A glutamate near the end of a helix stands out on this target, an HMA domain-containing protein from Burkholderiales: several residues of the starting antibody Fv converge on it. All structures and outcomes here come from computation, and none has been measured in the laboratory.

Target sequence: MQEQFKVEGMSCQHCVKAVTQAIQDLDPDAQVKIDLPSGRVDVSAASPREEIRQAIQEAGYQAA

Starting Fv: VH: QVQLVQSGAEVVKPGASVKVSCKASGYASASPLTHWVRQAPGQGLEWIGSIIIFNGETNYAQKFQGRATLTVDTSISTAYMELSRLRSDDTAVYYCTRLYYGDDESFYVWGKGTTVTVSS VL: DIVMTQTPLSLSVTPGQPASISCKSSQSLDEYNRRNRVSWYLQKPGQSPQSLIYKASNRVSGVPDRFSGSGSGTDFTLKISRVEAEDVGVYYCGQLHNGILTFGSGTKVEIK

The prefixes H: and L: mark the binder's heavy and light chains, each numbered sequentially, and unprefixed residues belong to the target. The glutamate is Glu58. At the outset it forms a salt bridge with L:Arg37, touches L:Leu96 and takes hydrogen bonds from the CDR-L3 backbone. The heavy chain covers the neighboring Gly60–Gln62 loop and part of the helix bearing Lys17, Ala18 and Gln21.

## Proline in CDR-H1

Is H:Pro32Asn predicted to improve binding to the target? Yes. Asparagine keeps proline's packing against Gly60 and Tyr61 and adds a backbone-to-backbone hydrogen bond with Ala59. Proline has no backbone NH, so replacing it plausibly allows this pairing. Elsewhere, H:Tyr101 gains contact with Ala22 and H:Ser106 bonds to Asp25, while L:Tyr32 leaves Leu26. This variant becomes the running best.

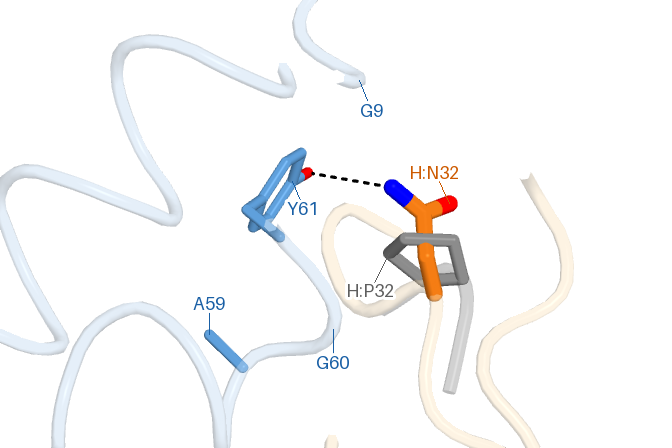
H:Pro32Asn beside Gly9, Ala59, Gly60 and Tyr61, with the old side chain in gray, the new one in orange and target residues in blue. The close-ups each come from a single predicted structure, whose polar contacts are dashed; the description keeps to bonds found in a majority of the models.

## Swaps across three loops

Does H:Glu57Gln/H:Tyr101Val/L:Arg34Pro weaken or strengthen predicted binding? It weakens it greatly, and the variant is dropped. In the running best, H:Glu57 hydrogen-bonds to Gln62, H:Tyr101 lies against Ala18, Gln21, Ala22 and Ala59, and L:Arg34 pairs with Glu51. The variant cannot be placed reliably on the target, so its contacts are unknown. Losing an aromatic ring or a positive charge could each be costly, but this result cannot separate the swaps.

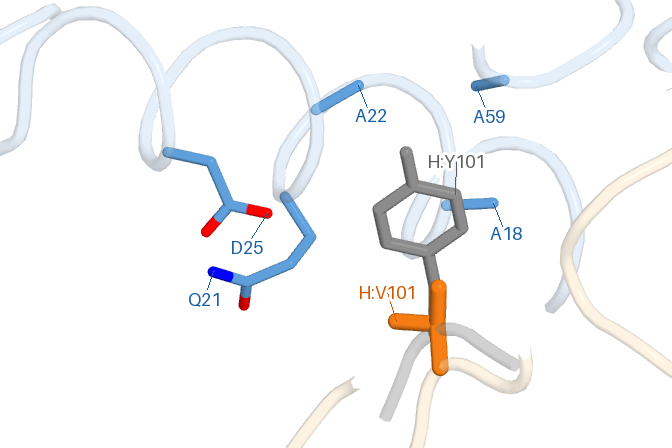
H:Tyr101Val with Ala18, Gln21, Ala22, Asp25 and Ala59.

## Larger side chains in CDR-H1 and CDR-L3

Is the H:Asn32Ile/H:Leu33Trp/L:Gly99Ser variant expected to gain or lose affinity compared with the running best? It loses a great deal and is set aside. The original residues gather around one helix end: H:Asn32 bonds to Ala59, H:Leu33 rests on Glu58, and the L:Gly99 backbone bonds to Glu58. Added bulk may crowd this spot, though without a trustworthy model of the complex that remains a guess.

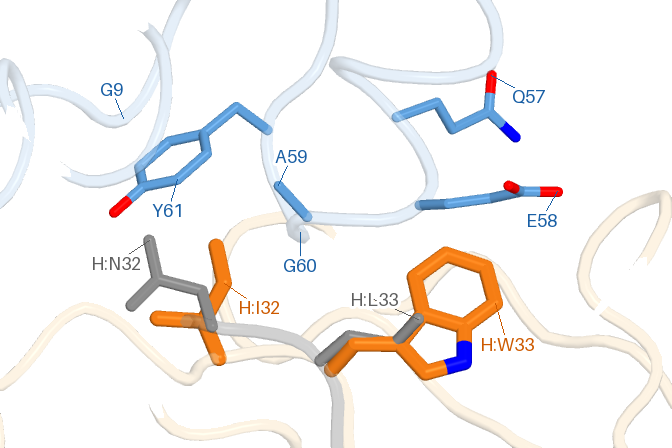
H:Leu33Trp and H:Asn32Ile near Gly9 and the stretch from Gln57 to Tyr61.

## Proline again, with a CDR-H3 glycine

Does H:Asn32Pro/H:Phe107Gly improve modelled binding? No, it makes binding far worse, and neither swap is kept. No dependable binding arrangement emerges. Proline gives up the NH that probably bonds to Ala59, but the starting design sat on the target with that same proline. Suspicion therefore falls on H:Phe107Gly, the only difference from the start. The phenylalanine makes no consistent target contact, so it may instead support the shape of CDR-H3.

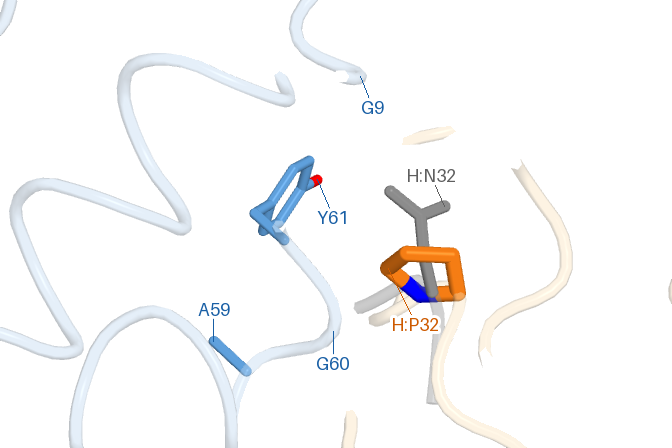
H:Asn32Pro with Gly9, Ala59, Gly60 and Tyr61.

## Histidine in CDR-L3

Does L:His97Tyr weaken or strengthen computed binding? Neither; it holds about steady. Histidine only grazes Glu58, and tyrosine does the same, so the larger ring seems to find nothing new to grip. The running best is unchanged.

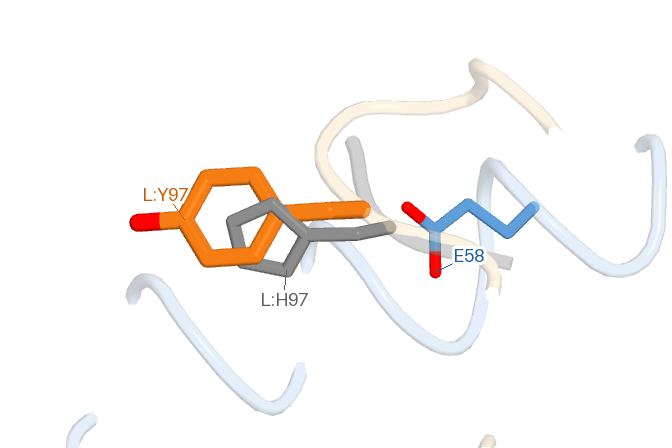
L:His97Tyr beside Glu58.

## Position 99 in both chains

Is H:Leu99Arg/L:Gly99Leu predicted to gain or lose affinity? It gains, and both swaps are carried forward. In CDR-L3, glycine's backbone hydrogen bond to Glu58 gives way to leucine packing against Gln57 and Glu58. These polar residues have hydrocarbon stems on which a leucine can rest. The CDR-H3 position has no lasting target contact as either leucine or arginine. The new packing is the visible explanation, but arginine might also help near this acidic surface, and the credit cannot be divided.

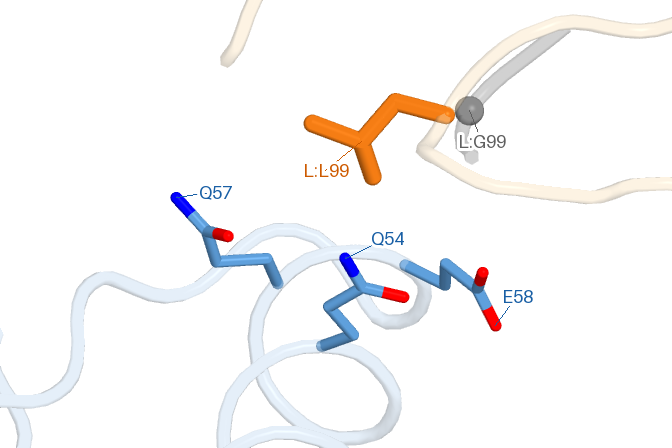
L:Gly99Leu with Gln54, Gln57 and Glu58.

## An acid in CDR-H3

Is H:Tyr101Glu expected to improve binding? No, it makes binding far worse and is rejected. Tyrosine spans Ala18, Gln21, Ala22 and Ala59, whereas glutamate holds no stable contact. Small alanines leave a shallow, nonpolar surface that likely suits a broad ring and offers a carboxylate little. H:Asn32 also loses its bond to Ala59 and its packing on Tyr61. New CDR-L1 contacts with Asp25 and Leu26 do not make up the difference.

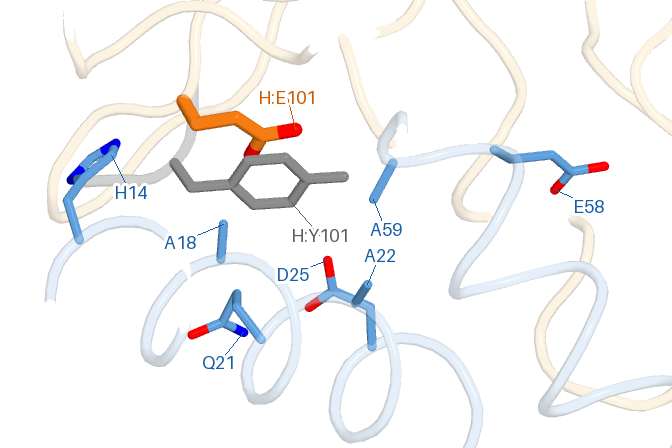
H:Tyr101Glu among His14, Ala18, Gln21, Ala22, Asp25, Glu58 and Ala59.

## Position 32 in both chains

Does H:Asn32Phe/L:Tyr32Asn weaken or strengthen predicted binding? It weakens it, so the running best stands. The heavy-chain phenylalanine retains the Ala59 backbone bond and the packing on Gly60 and Tyr61, and also reaches Cys15. The visible losses lie in CDR-L1. Asparagine still touches Glu51 but gives up tyrosine's contact with Pro48, and L:Asn33 and L:Asn36 lose their bonds to the backbone of Leu26 and Asp25. The tyrosine may help seat that loop, although neither swap is tested alone.

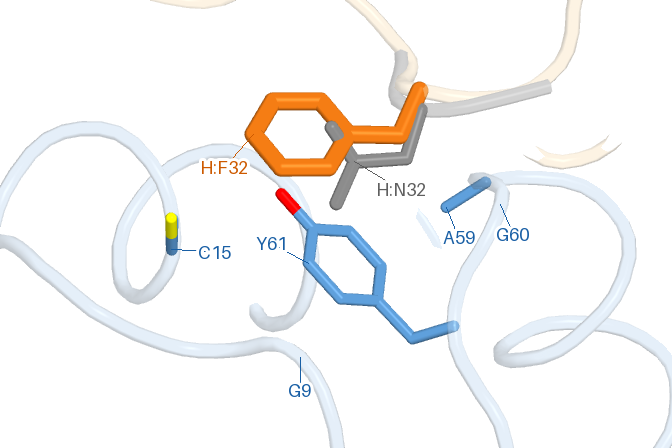
H:Asn32Phe with Gly9, Cys15, Ala59, Gly60 and Tyr61.

## Two smaller residues and a larger ring

Is H:Ser31Gly/H:Glu57Ser/L:His97Tyr expected to gain or lose affinity? It gains and becomes the running best. H:Ser31 had packed on Ala59 and bonded to its backbone, and H:Glu57 had bonded to Gln62. Their replacements merely brush those partners. L:Tyr97 lightly touches Glu51 and Gln54 as well as Glu58, but that swap was neutral by itself in an earlier background. The contacts do not explain the gain, though removing a negative charge may suit an acidic target.

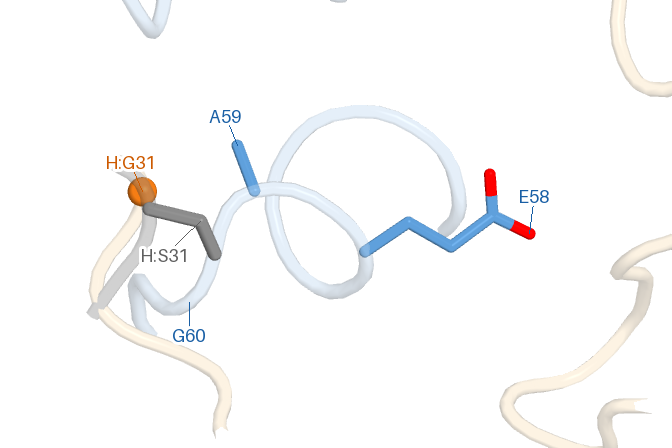
H:Ser31Gly next to Glu58, Ala59 and Gly60.

## An arginine in CDR-L3

Does L:Leu96Arg improve computed binding? No, it is roughly neutral and is not retained. Leucine's packing on Glu58 becomes a salt bridge, but L:Arg37 switches from Glu58 to Glu51. The new arginine thus appears to take over an existing role. A salt bridge between H:Asp103 and Lys17 also forms, without a net benefit.

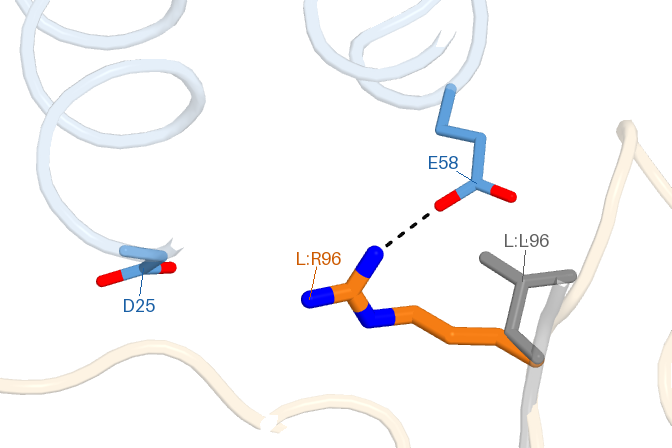
L:Leu96Arg with Asp25 and Glu58.

## Valine in CDR-H3

Does H:Tyr101Val on its own weaken or strengthen modelled binding? It weakens it sharply, and tyrosine stays. Valine only skims His14 and Gln21, giving up the packing across Ala18, Ala22 and Ala59. H:Asn32 again loses its hold on Ala59 and Tyr61, and H:Ile52 leaves Gly60, despite new contacts at Gln62, Asp25 and Leu26. Since a nonpolar replacement fares badly just as a charged one does, the ring's size and reach are probably what matter. This swap could also account for much of the loss in the earlier variant containing it.

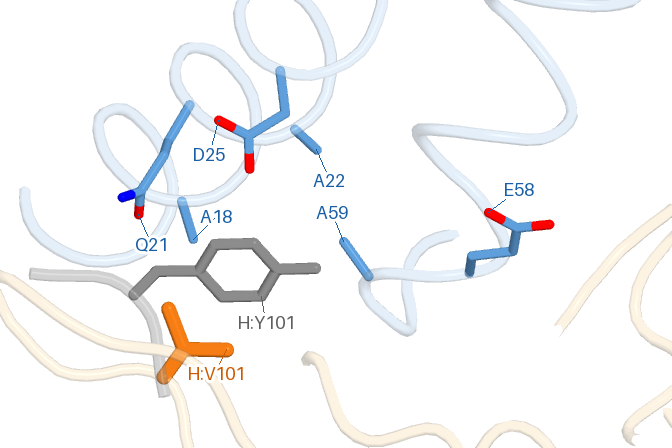
H:Tyr101Val with Ala18, Gln21, Ala22, Asp25, Glu58 and Ala59.

## The edges of CDR-H1 and CDR-L2

Is H:Ser29Phe/L:Asn58Thr predicted to gain or lose affinity? Neither; affinity is about conserved, and the swaps are left behind. Serine has only a glancing contact with His14, and phenylalanine finds no regular partner. Neighboring H:Ala30 instead packs on His14 and makes a backbone hydrogen bond to Tyr61. Light-chain position 58 does not engage the target with either side chain, so both positions look peripheral.

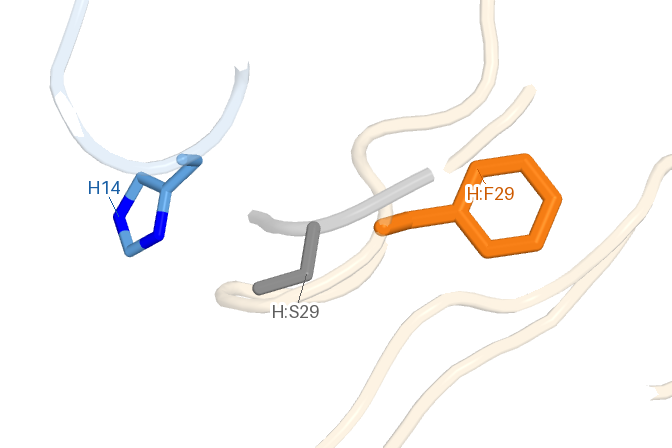
H:Ser29Phe near His14.

## Polar residues in CDR-L1

Is L:Asn33Met/L:Arg37Asn expected to improve binding? No, it makes binding worse and is discarded. L:Asn33 bonds to the Leu26 backbone, while methionine, with no amide to offer, lies against Glu50. L:Arg37 packs and forms a salt bridge with Glu58, which the shorter, neutral asparagine scarcely reaches. L:Leu99 also loses Gln57, although H:Asp103 pairs with Lys17. Either lost polar interaction could underlie the decline.

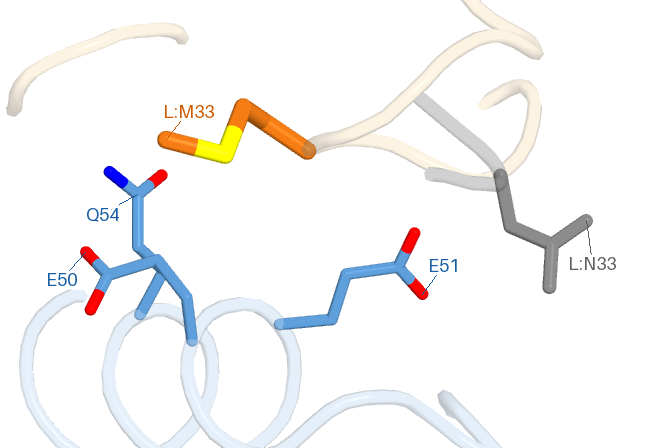
L:Asn33Met near Glu50, Glu51 and Gln54, with the old binder laid onto the new pose.

## Isoleucine in CDR-H2

Does H:Ile53Thr weaken or strengthen predicted binding? Neither; it is essentially unchanged, and isoleucine remains. Neither residue makes sustained contact with the target. Both are branched near the backbone, which may let threonine stand in without disturbing the loop.

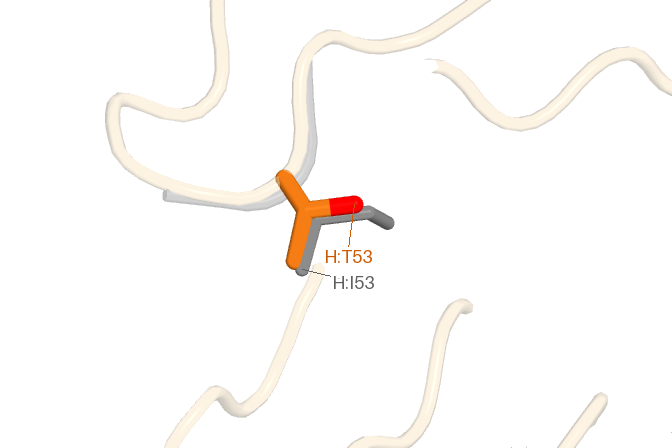
H:Ile53Thr, with no target residue close enough to be drawn.

## A hydroxyl in CDR-H3

Is H:Tyr108Phe expected to gain or lose affinity compared with the running best? It gains, and the swap is kept. Neither ring has a persistent target contact, so the contacts give no explanation. Removing the hydroxyl may alter packing at the base of CDR-H3, but that is speculation.

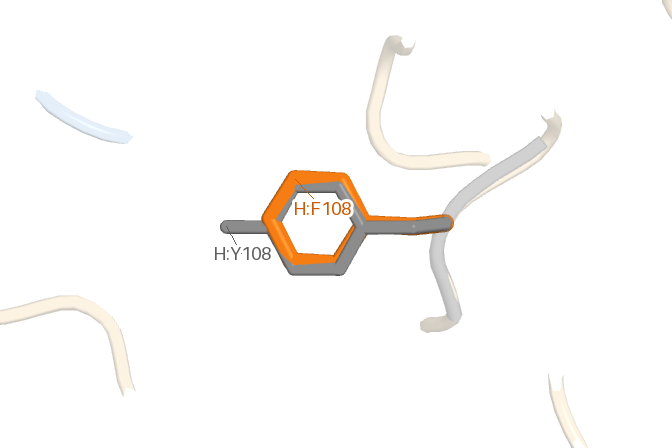
H:Tyr108Phe, with no target residue near enough to appear.

## What the target wants

The best design overall is H:Ser31Gly/H:Pro32Asn/H:Glu57Ser/H:Leu99Arg/H:Tyr108Phe/L:His97Tyr/L:Gly99Leu. It is predicted to bind far better than the start, with moderate confidence in the modelled interface.

Final Fv: VH: QVQLVQSGAEVVKPGASVKVSCKASGYASAGNLTHWVRQAPGQGLEWIGSIIIFNGSTNYAQKFQGRATLTVDTSISTAYMELSRLRSDDTAVYYCTRRYYGDDESFFVWGKGTTVTVSS VL: DIVMTQTPLSLSVTPGQPASISCKSSQSLDEYNRRNRVSWYLQKPGQSPQSLIYKASNRVSGVPDRFSGSGSGTDFTLKISRVEAEDVGVYYCGQLYNLILTFGSGTKVEIK

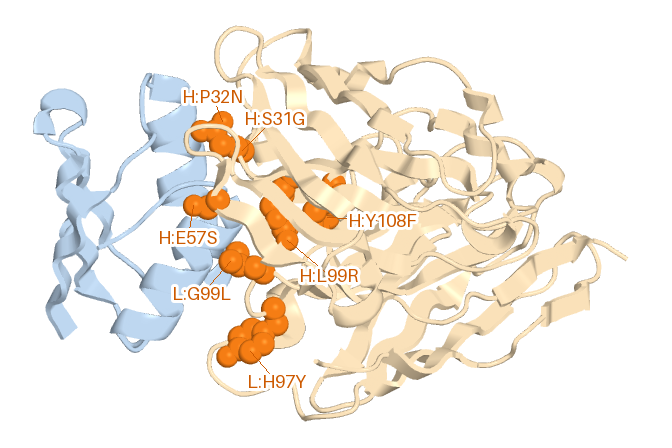
The whole final complex, with the target in pale blue, the binder in pale orange and side chains that differ from the start as orange spheres.

The predictions most clearly favor a large aromatic side chain at H:101, where tyrosine covers Ala18, Gln21, Ala22 and Ala59. Around Glu58, they favor a positive L:Arg37 and nonpolar packing from H:Leu33, L:Leu96 and L:Leu99. Along the Asp25, Leu26 and Glu51 edge, they favor keeping the ring of L:Tyr32 and the backbone-binding amides of L:Asn33 and L:Asn36. Much of this light-chain evidence comes from combined swaps.

The final model also pairs L:Arg34 with Glu51, L:Lys55 with Asp25 and H:Asp103 with Lys17, and lays H:Phe54 across Glu8, Gly9, Tyr61 and Gln62, though none of these is tested individually. Asparagine is preferred to proline at H:32, even if its Ala59 bond is not among the final model's contacts.

The predictions argue against a small or acidic residue at H:101, against stripping CDR-L1 of its ring or polar partners, and probably against glycine at H:107. A second arginine aimed at Glu58 brings no expected gain.